The target is the putative tyrosine-protein phosphatase OCA1 from Saccharomycetales, and the binder is a helical minibinder of 64 residues.

Target sequence: MNILTTGNKIIPPINFCPVEHRLYRSGQPSPLNFPFLSTLKLKCIVWLSNEDPEDSFLEYCELNNITIQFAAINPDFGEDDNPWDGLNEKSIFSALETLLDKQNYPLLICCGMGRHRTGTVIGCLRRLMNWNLASCSEEYRRFTGSRGGRILVELLIEGFDRNSIEIDEERVPDFIFNSFK

Starting binder sequence: SDLREKLQELAETAESPDEFEELFDENIEELMRLMREEGLSTFSFFDIFQEVMSEFQKYLEENQ

Computed backbone of the complex, before any changes:
Amino acid sequence: MNILTTGNKIIPPINFCPVEHRLYRSGQPSPLNFPFLSTLKLKCIVWLSNEDPEDSFLEYCELNNITIQFAAINPDFGEDDNPWDGLNEKSIFSALETLLDKQNYPLLICCGMGRHRTGTVIGCLRRLMNWNLASCSEEYRRFTGSRGGRILVELLIEGFDRNSIEIDEERVPDFIFNSFK
Amino acid sequence: SDLREKLQELAETAESPDEFEELFDENIEELMRLMREEGLSTFSFFDIFQEVMSEFQKYLEENQ
């Protein structure tokens, strides 16, 4: 692209949105999005899918010293993948543990489309922050596209037990610590 | 469990994963009642759903 003949366009990944200070969500970035990602100064990316990220995404992270935290349980099933792969209790807790540590910030959490898997983890995070259920559901549905929300995801967010995960108040980011008041 | 049996019944009725999800949505009140009667957590309910869906998809692939 010739900078003199076109405007410089920094294009965010699909479904991109700030969630909190230095916390972002999206679908899987493409090379077109890498200039945008560089403006965020990311330290960590949480990947929520059993499917491997694209090679270009992995190369980008390596070159920019960004840690990829794989939070999906990759079942050794080979031929009988679950259609909801990467959306289970262990993967949700693994992602939350990463989000609850300020040393991982600035942080991007993503899956393929940034809808249901990402939305489940963020919804559970909001439950930890004492958001009411209507607010959690409204946020989740904002990112689901024309197909809308899934009842199963809303049930997972509603049923999340805030006492099931340990909180280290010295390690959590400020927006989490301040929500405990 | 009664919850698993109900989910398996819905999967046996469905002709596709999308139809299974539709039947799940249509029967959500009964499924939640069964979950509560069995003392299951929402995560356990989700795990059972995933197991049944996985078995259903495997059946469809093997019989197509």
């Amino acid at each position: 692209m010739n900078i003199l003949t076109t405007g410089n366009k920094i294009i965010p990944p699909i479904n991109f949105c700030p969630v909190e200070h230095r916390l972002y969500r999206s679908g899987q970035p493409s090379p077109l999005n890498f200039p945008f990602l560089s403006t965020l100064k990311l330290k960590c990316i949480v990947w929520l899918s059993n499917e491997d990220p694209e090679d270009s995404f992995l190369e980008y992270c390596e070159l920019n010293n960004i840690t990829i935290q794989f939070a999906a349980i990759n079942p050794d099933f080979g031929e009988d993948d679950n259609p909801w792969d990467g959306l289970n209790e262990k993967s949700i807790f693994s992602a939350l543990e990463t989000l609850l540590d300020k040393q991982n910030y600035p942080l991007l959490i993503c899956c393929g489309m940034g809808r249901h898997r990402t939305g489940t983890v963020i919804g559970c995070l909001r439950r930890l922050m004492n958001w009411n259920l209507a607010s959690c559901s409204e946020e989740y549905r904002r990112f689901t596209g024309s197909r809308g929300g899934r009842i199963l995801v809303e049930l997972l967010i509603e049923g999340f037990d805030r006492n099931s995960i340990e909180i280290d108040e010295e390690r959590v980011p400020d927006f989490i610590f301040n929500s405990f008041k | 469990s009664d919850l698993r049996e109900k989910l398996q019944e819905l999967a046996e009725t469905a002709e596709s994963p999308d139809e299974f999800e539709e039947l799940f949505d249509e029967n959500i009140e009964e499924l939640m009642r069964l979950m509560r009667e069995e003392g299951l957590s929402t995560f356990s309910f989700f795990d059972i759903f995933q197991e049944v869906m996985s078995e259903f998809q495997k059946y469809l692939e093997e019989n197509q």

The site on OCA1 combines a largely hydrophobic helical surface (including I92, I151, L152, L155 and L156) with neighbouring loops. One loop carries N82, W84, L87 and several acidic residues, while another carries the basic R147 and R150.

All structures and outcomes described here come from computation, not experiment. Each variant is compared with its parent sequence, the best design up to that point.

## T42S

Carrying T42S, the binder is predicted to attach to the target less firmly. The substitution removes a methyl group in helix 3 and keeps the hydroxyl. Neither the starting design nor this variant can be placed reliably on OCA1, so no contact explains the difference.

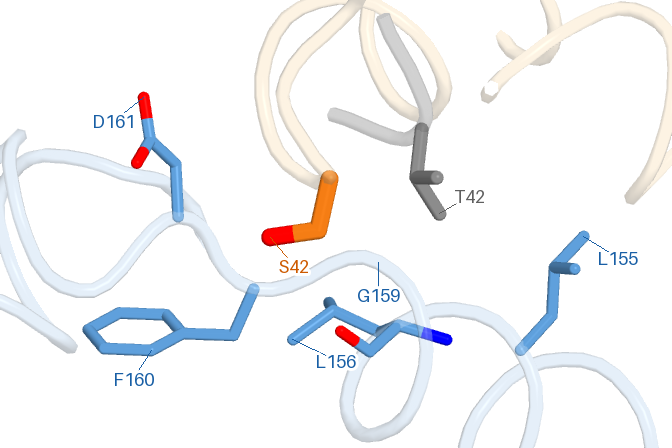
T42S near target L155, L156, G159, F160 and D161, with the old side chain gray, the new one orange and target residues blue. Dashes in these pictures mark polar contacts in a single prediction; a bond that most other predictions lack is treated as absent in the text.

## F43V

Introducing F43V decreases the binder's predicted affinity. An aromatic ring in helix 3 gives way to a small branched side chain. The loss of hydrophobic surface may matter, but the binding geometry is uncertain both before and after, and F43 stays.

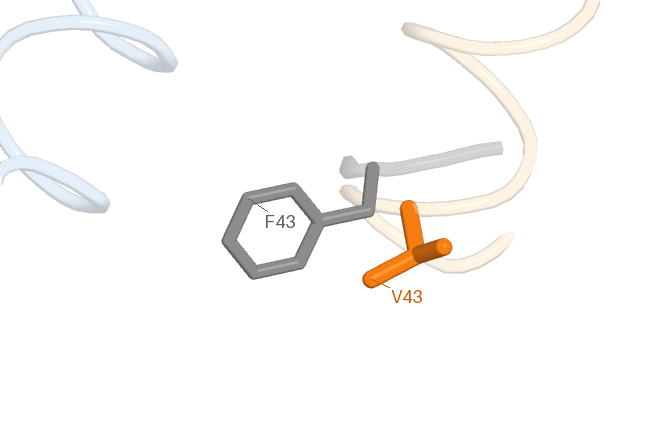
F43V, with the old binder laid onto the new pose and no target residue close enough to draw.

## Q50S/M53I/Q57A

The Q50S/M53I/Q57A variant is modelled as a weaker binder than the parent sequence. Two glutamines in helix 3 are shortened and a flexible methionine becomes branched. The complex remains poorly defined, and no single substitution can be blamed.

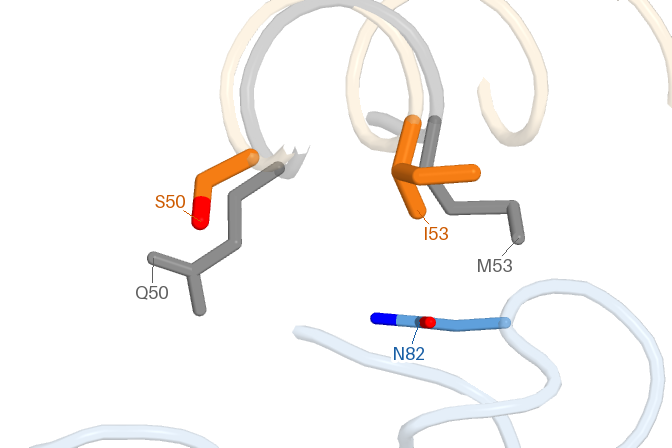
Q50S and M53I near target N82, with the old binder laid onto the new pose.

## D18E/Q50M/Q57I

Within the binder, the D18E/Q50M/Q57I change increases predicted affinity, and this variant becomes the parent sequence. The binder now has a well-defined position on OCA1. In helix 3, M50 rests against target N82 and W84, and I57 against N82, while E18 in helix 2 makes no consistent contact. Nonpolar side chains plausibly cover this loop better than two glutamines do, although the gain belongs to the three substitutions together.

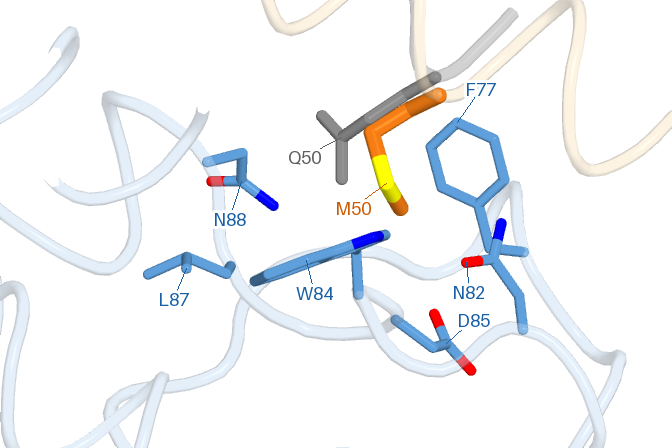
Q50M among target F77, N82, W84, D85, L87 and N88.

## F46Y

When F46Y is introduced into the parent sequence, predicted binding declines. Binder F46, in helix 3, sits against target L87, N88, L152 and L156, whereas the tyrosine variant has no reliable placement. The added hydroxyl is probably costly to bury among the leucines.

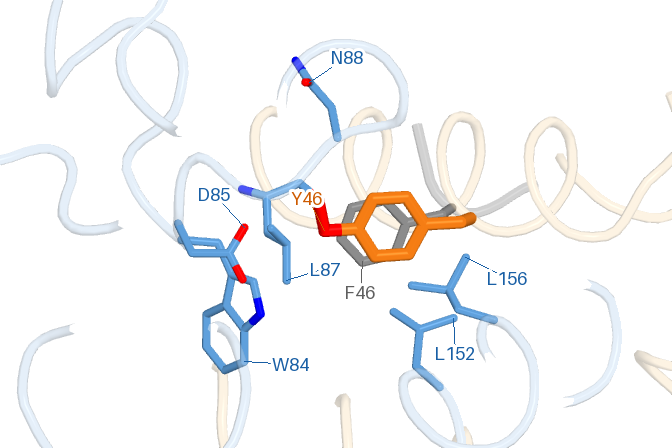
F46Y among target W84, D85, L87, N88, L152 and L156.

## M53Q

With M53Q, the binder is expected to hold the target less firmly. M53 in helix 3 leans on target N82, and with glutamine the binding mode becomes uncertain. The two side chains are similar in size, which suggests that methionine's nonpolar character helps here.

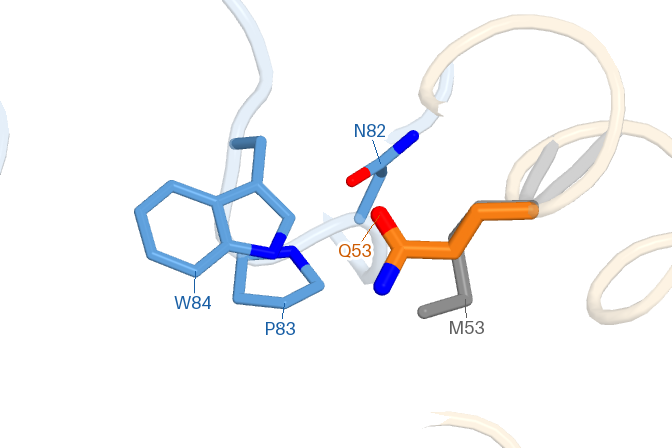
M53Q near target N82, P83 and W84, with the variant laid onto the parent's pose.

## E21R

Introducing E21R sharply decreases computed affinity. Binder E21, in helix 2, forms a hydrogen bond to target W84 and a salt bridge with R150, and the variant loses its defined position. Arginine cannot accept that hydrogen bond as a carboxylate does, and it probably repels R150.

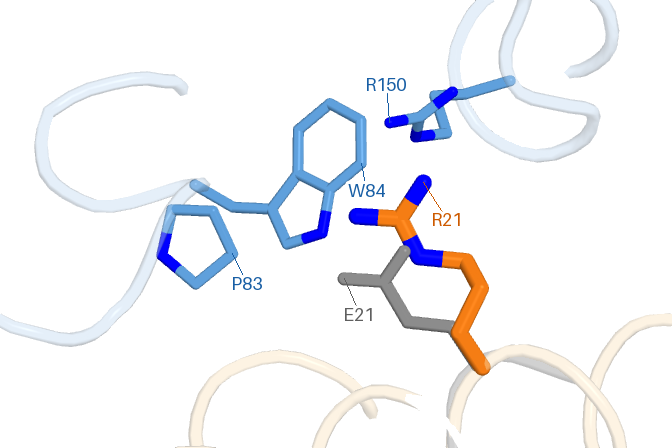
E21R near target P83, W84 and R150, with the variant laid onto the parent's pose.

## I57A

The I57A variant is predicted to be a far weaker binder than the parent sequence. Isoleucine lies against target N82, while alanine leaves the complex unresolved. A lone methyl group is probably too small to maintain this contact, and I57 is retained.

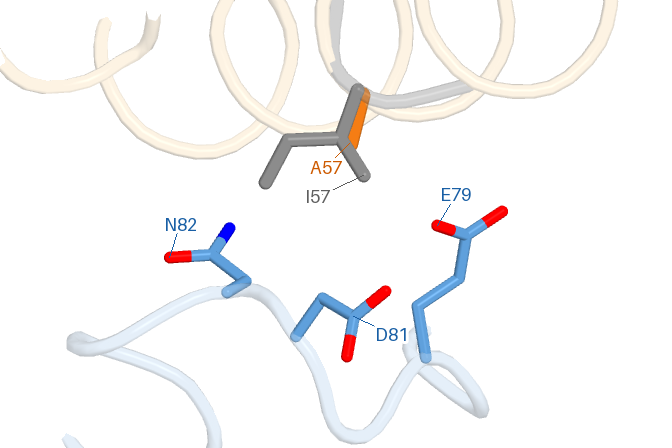
I57A near target E79, D81 and N82, with the variant laid onto the parent's pose.

## F46L

The F46L change leaves the binder's predicted affinity about the same, and the parent sequence keeps F46. Leucine meets the same target residues: L87, N88, L152 and L156. Taken with F46Y, this suggests that the position needs nonpolar bulk but not necessarily a ring.

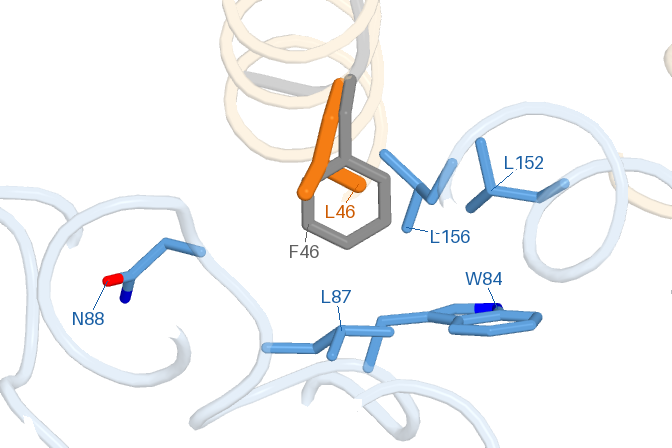
F46L among target W84, L87, N88, L152 and L156.

## E21D

When E21D enters the parent sequence, modelled binding declines steeply, and the binder can no longer be placed with confidence. Aspartate keeps the charge but is one methylene shorter, probably too short to engage target W84 and R150 together as glutamate does. Position 21 therefore seems to need both charge and reach.

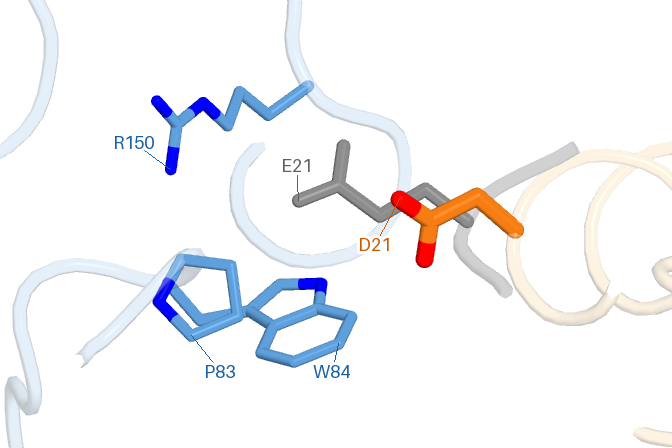
E21D near target P83, W84 and R150.

## E22D

Carrying E22D, the binder is predicted to attach more firmly, and the substitution is kept. E22 in helix 2 has no lasting contact, whereas D22 forms salt bridges with target R147 and R150. Nearby, binder E18 gains packing against R147, E21 gains packing against R150, and D25 gains a salt bridge with R150. Binder M50 loses its contact with target N82. The shorter acid may let this face of helix 2 settle closer to the arginines.

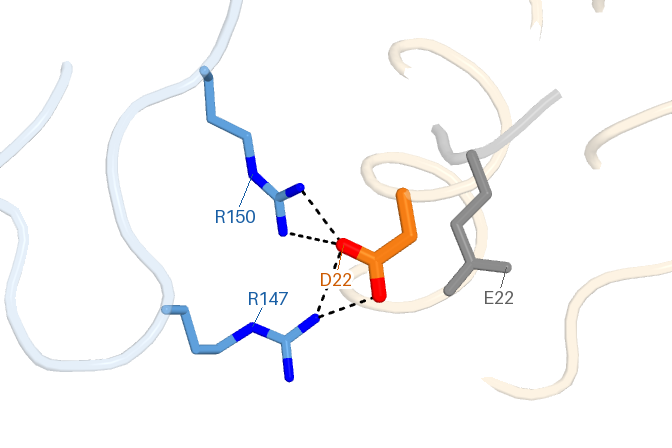
E22D beside target R147 and R150.

## I57N

Introducing I57N greatly decreases predicted affinity. In the current parent sequence I57 packs against target D81 and N82, but the variant has no dependable binding mode. Asparagine is larger than alanine yet also fares badly, which points to a need for hydrophobic bulk.

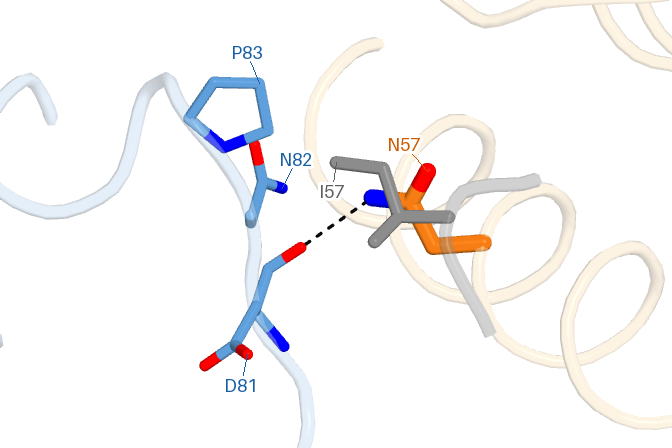
I57N near target D81, N82 and P83.

## S54R

The S54R variant is computed to be a stronger binder and becomes the parent sequence. S54 in helix 3 only grazes target F77 and N82, and arginine adds an equally faint touch on N74. These contacts do not explain the gain, although longer-range attraction to the acidic loop is plausible.

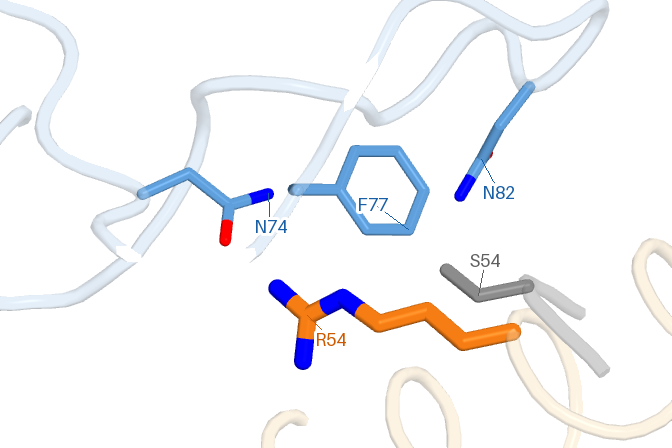
S54R near target N74, F77 and N82.

## E61R

Within the binder, E61R increases expected affinity and is carried forward. Near the end of helix 3, E61 brushes target D80, while R61 lightly contacts E79, D80 and D81. Reversing the charge probably turns repulsion from this acidic stretch into attraction.

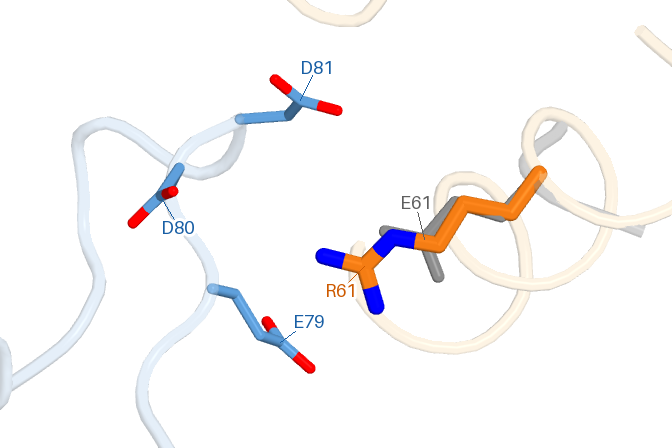
E61R beside target E79, D80 and D81.

## M35K

When M35K is introduced into the parent sequence, predicted binding improves, and the substitution is kept. Neither side chain at this helix 2 position touches the target consistently, and binder T42 loses its packing against target L155. The contacts leave this gain unexplained.

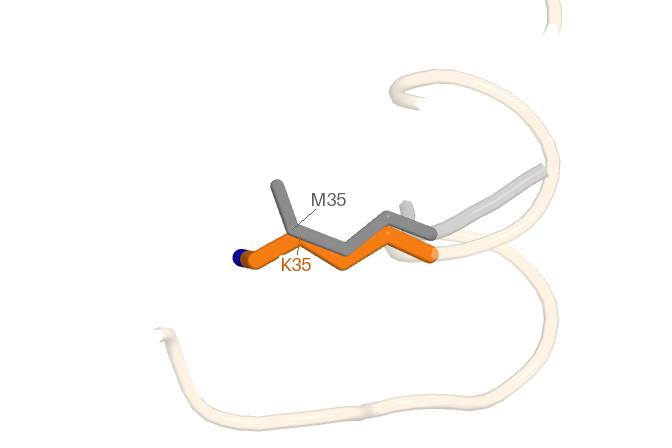
M35K, with no target residue close enough to draw.

## Final design and site preferences

The best design overall carries D18E/E22D/M35K/Q50M/S54R/Q57I/E61R. It is predicted to bind far better than the starting design, with a confidently modelled interface.

Final binder sequence: SDLREKLQELAETAESPEEFEDLFDENIEELMRLKREEGLSTFSFFDIFMEVMREFIKYLRENQ

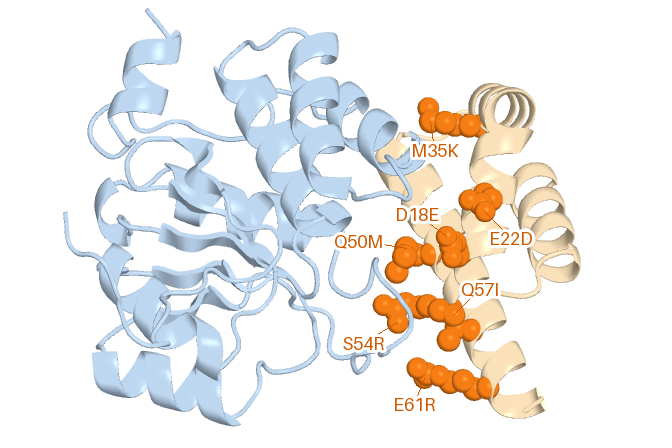
The whole final complex, with the target pale blue, the binder pale orange and side chains that differ from the start as orange spheres.

The predictions favor a hydrophobic centre with complementary charges on either side. In the centre, binder F24, I28 and M32 cover target I151, L152 and L155, while T42 meets target L156 and G159, and F43 meets target E89, I92 and L156. Binder F46 sits among the target's leucines, where leucine serves about equally well. Binder F49 and M50 lie against target W84, and a bulky nonpolar residue at position 57 covers target N82.

Facing target R147 and R150, the models favor acids at binder positions 18, 21, 22 and 25. Length matters, with glutamate preferred at 21 and aspartate at 22. Toward the acidic loop they favor arginine at 54 and 61, and R61 forms a salt bridge with target D81 in the final model.

The predictions argue most strongly against shortening or reversing the acid at 21 and against a small or polar residue at 57. They also disfavor tyrosine at 46, glutamine at 53 and, in the uncertainly placed starting design, smaller side chains at 42 and 43.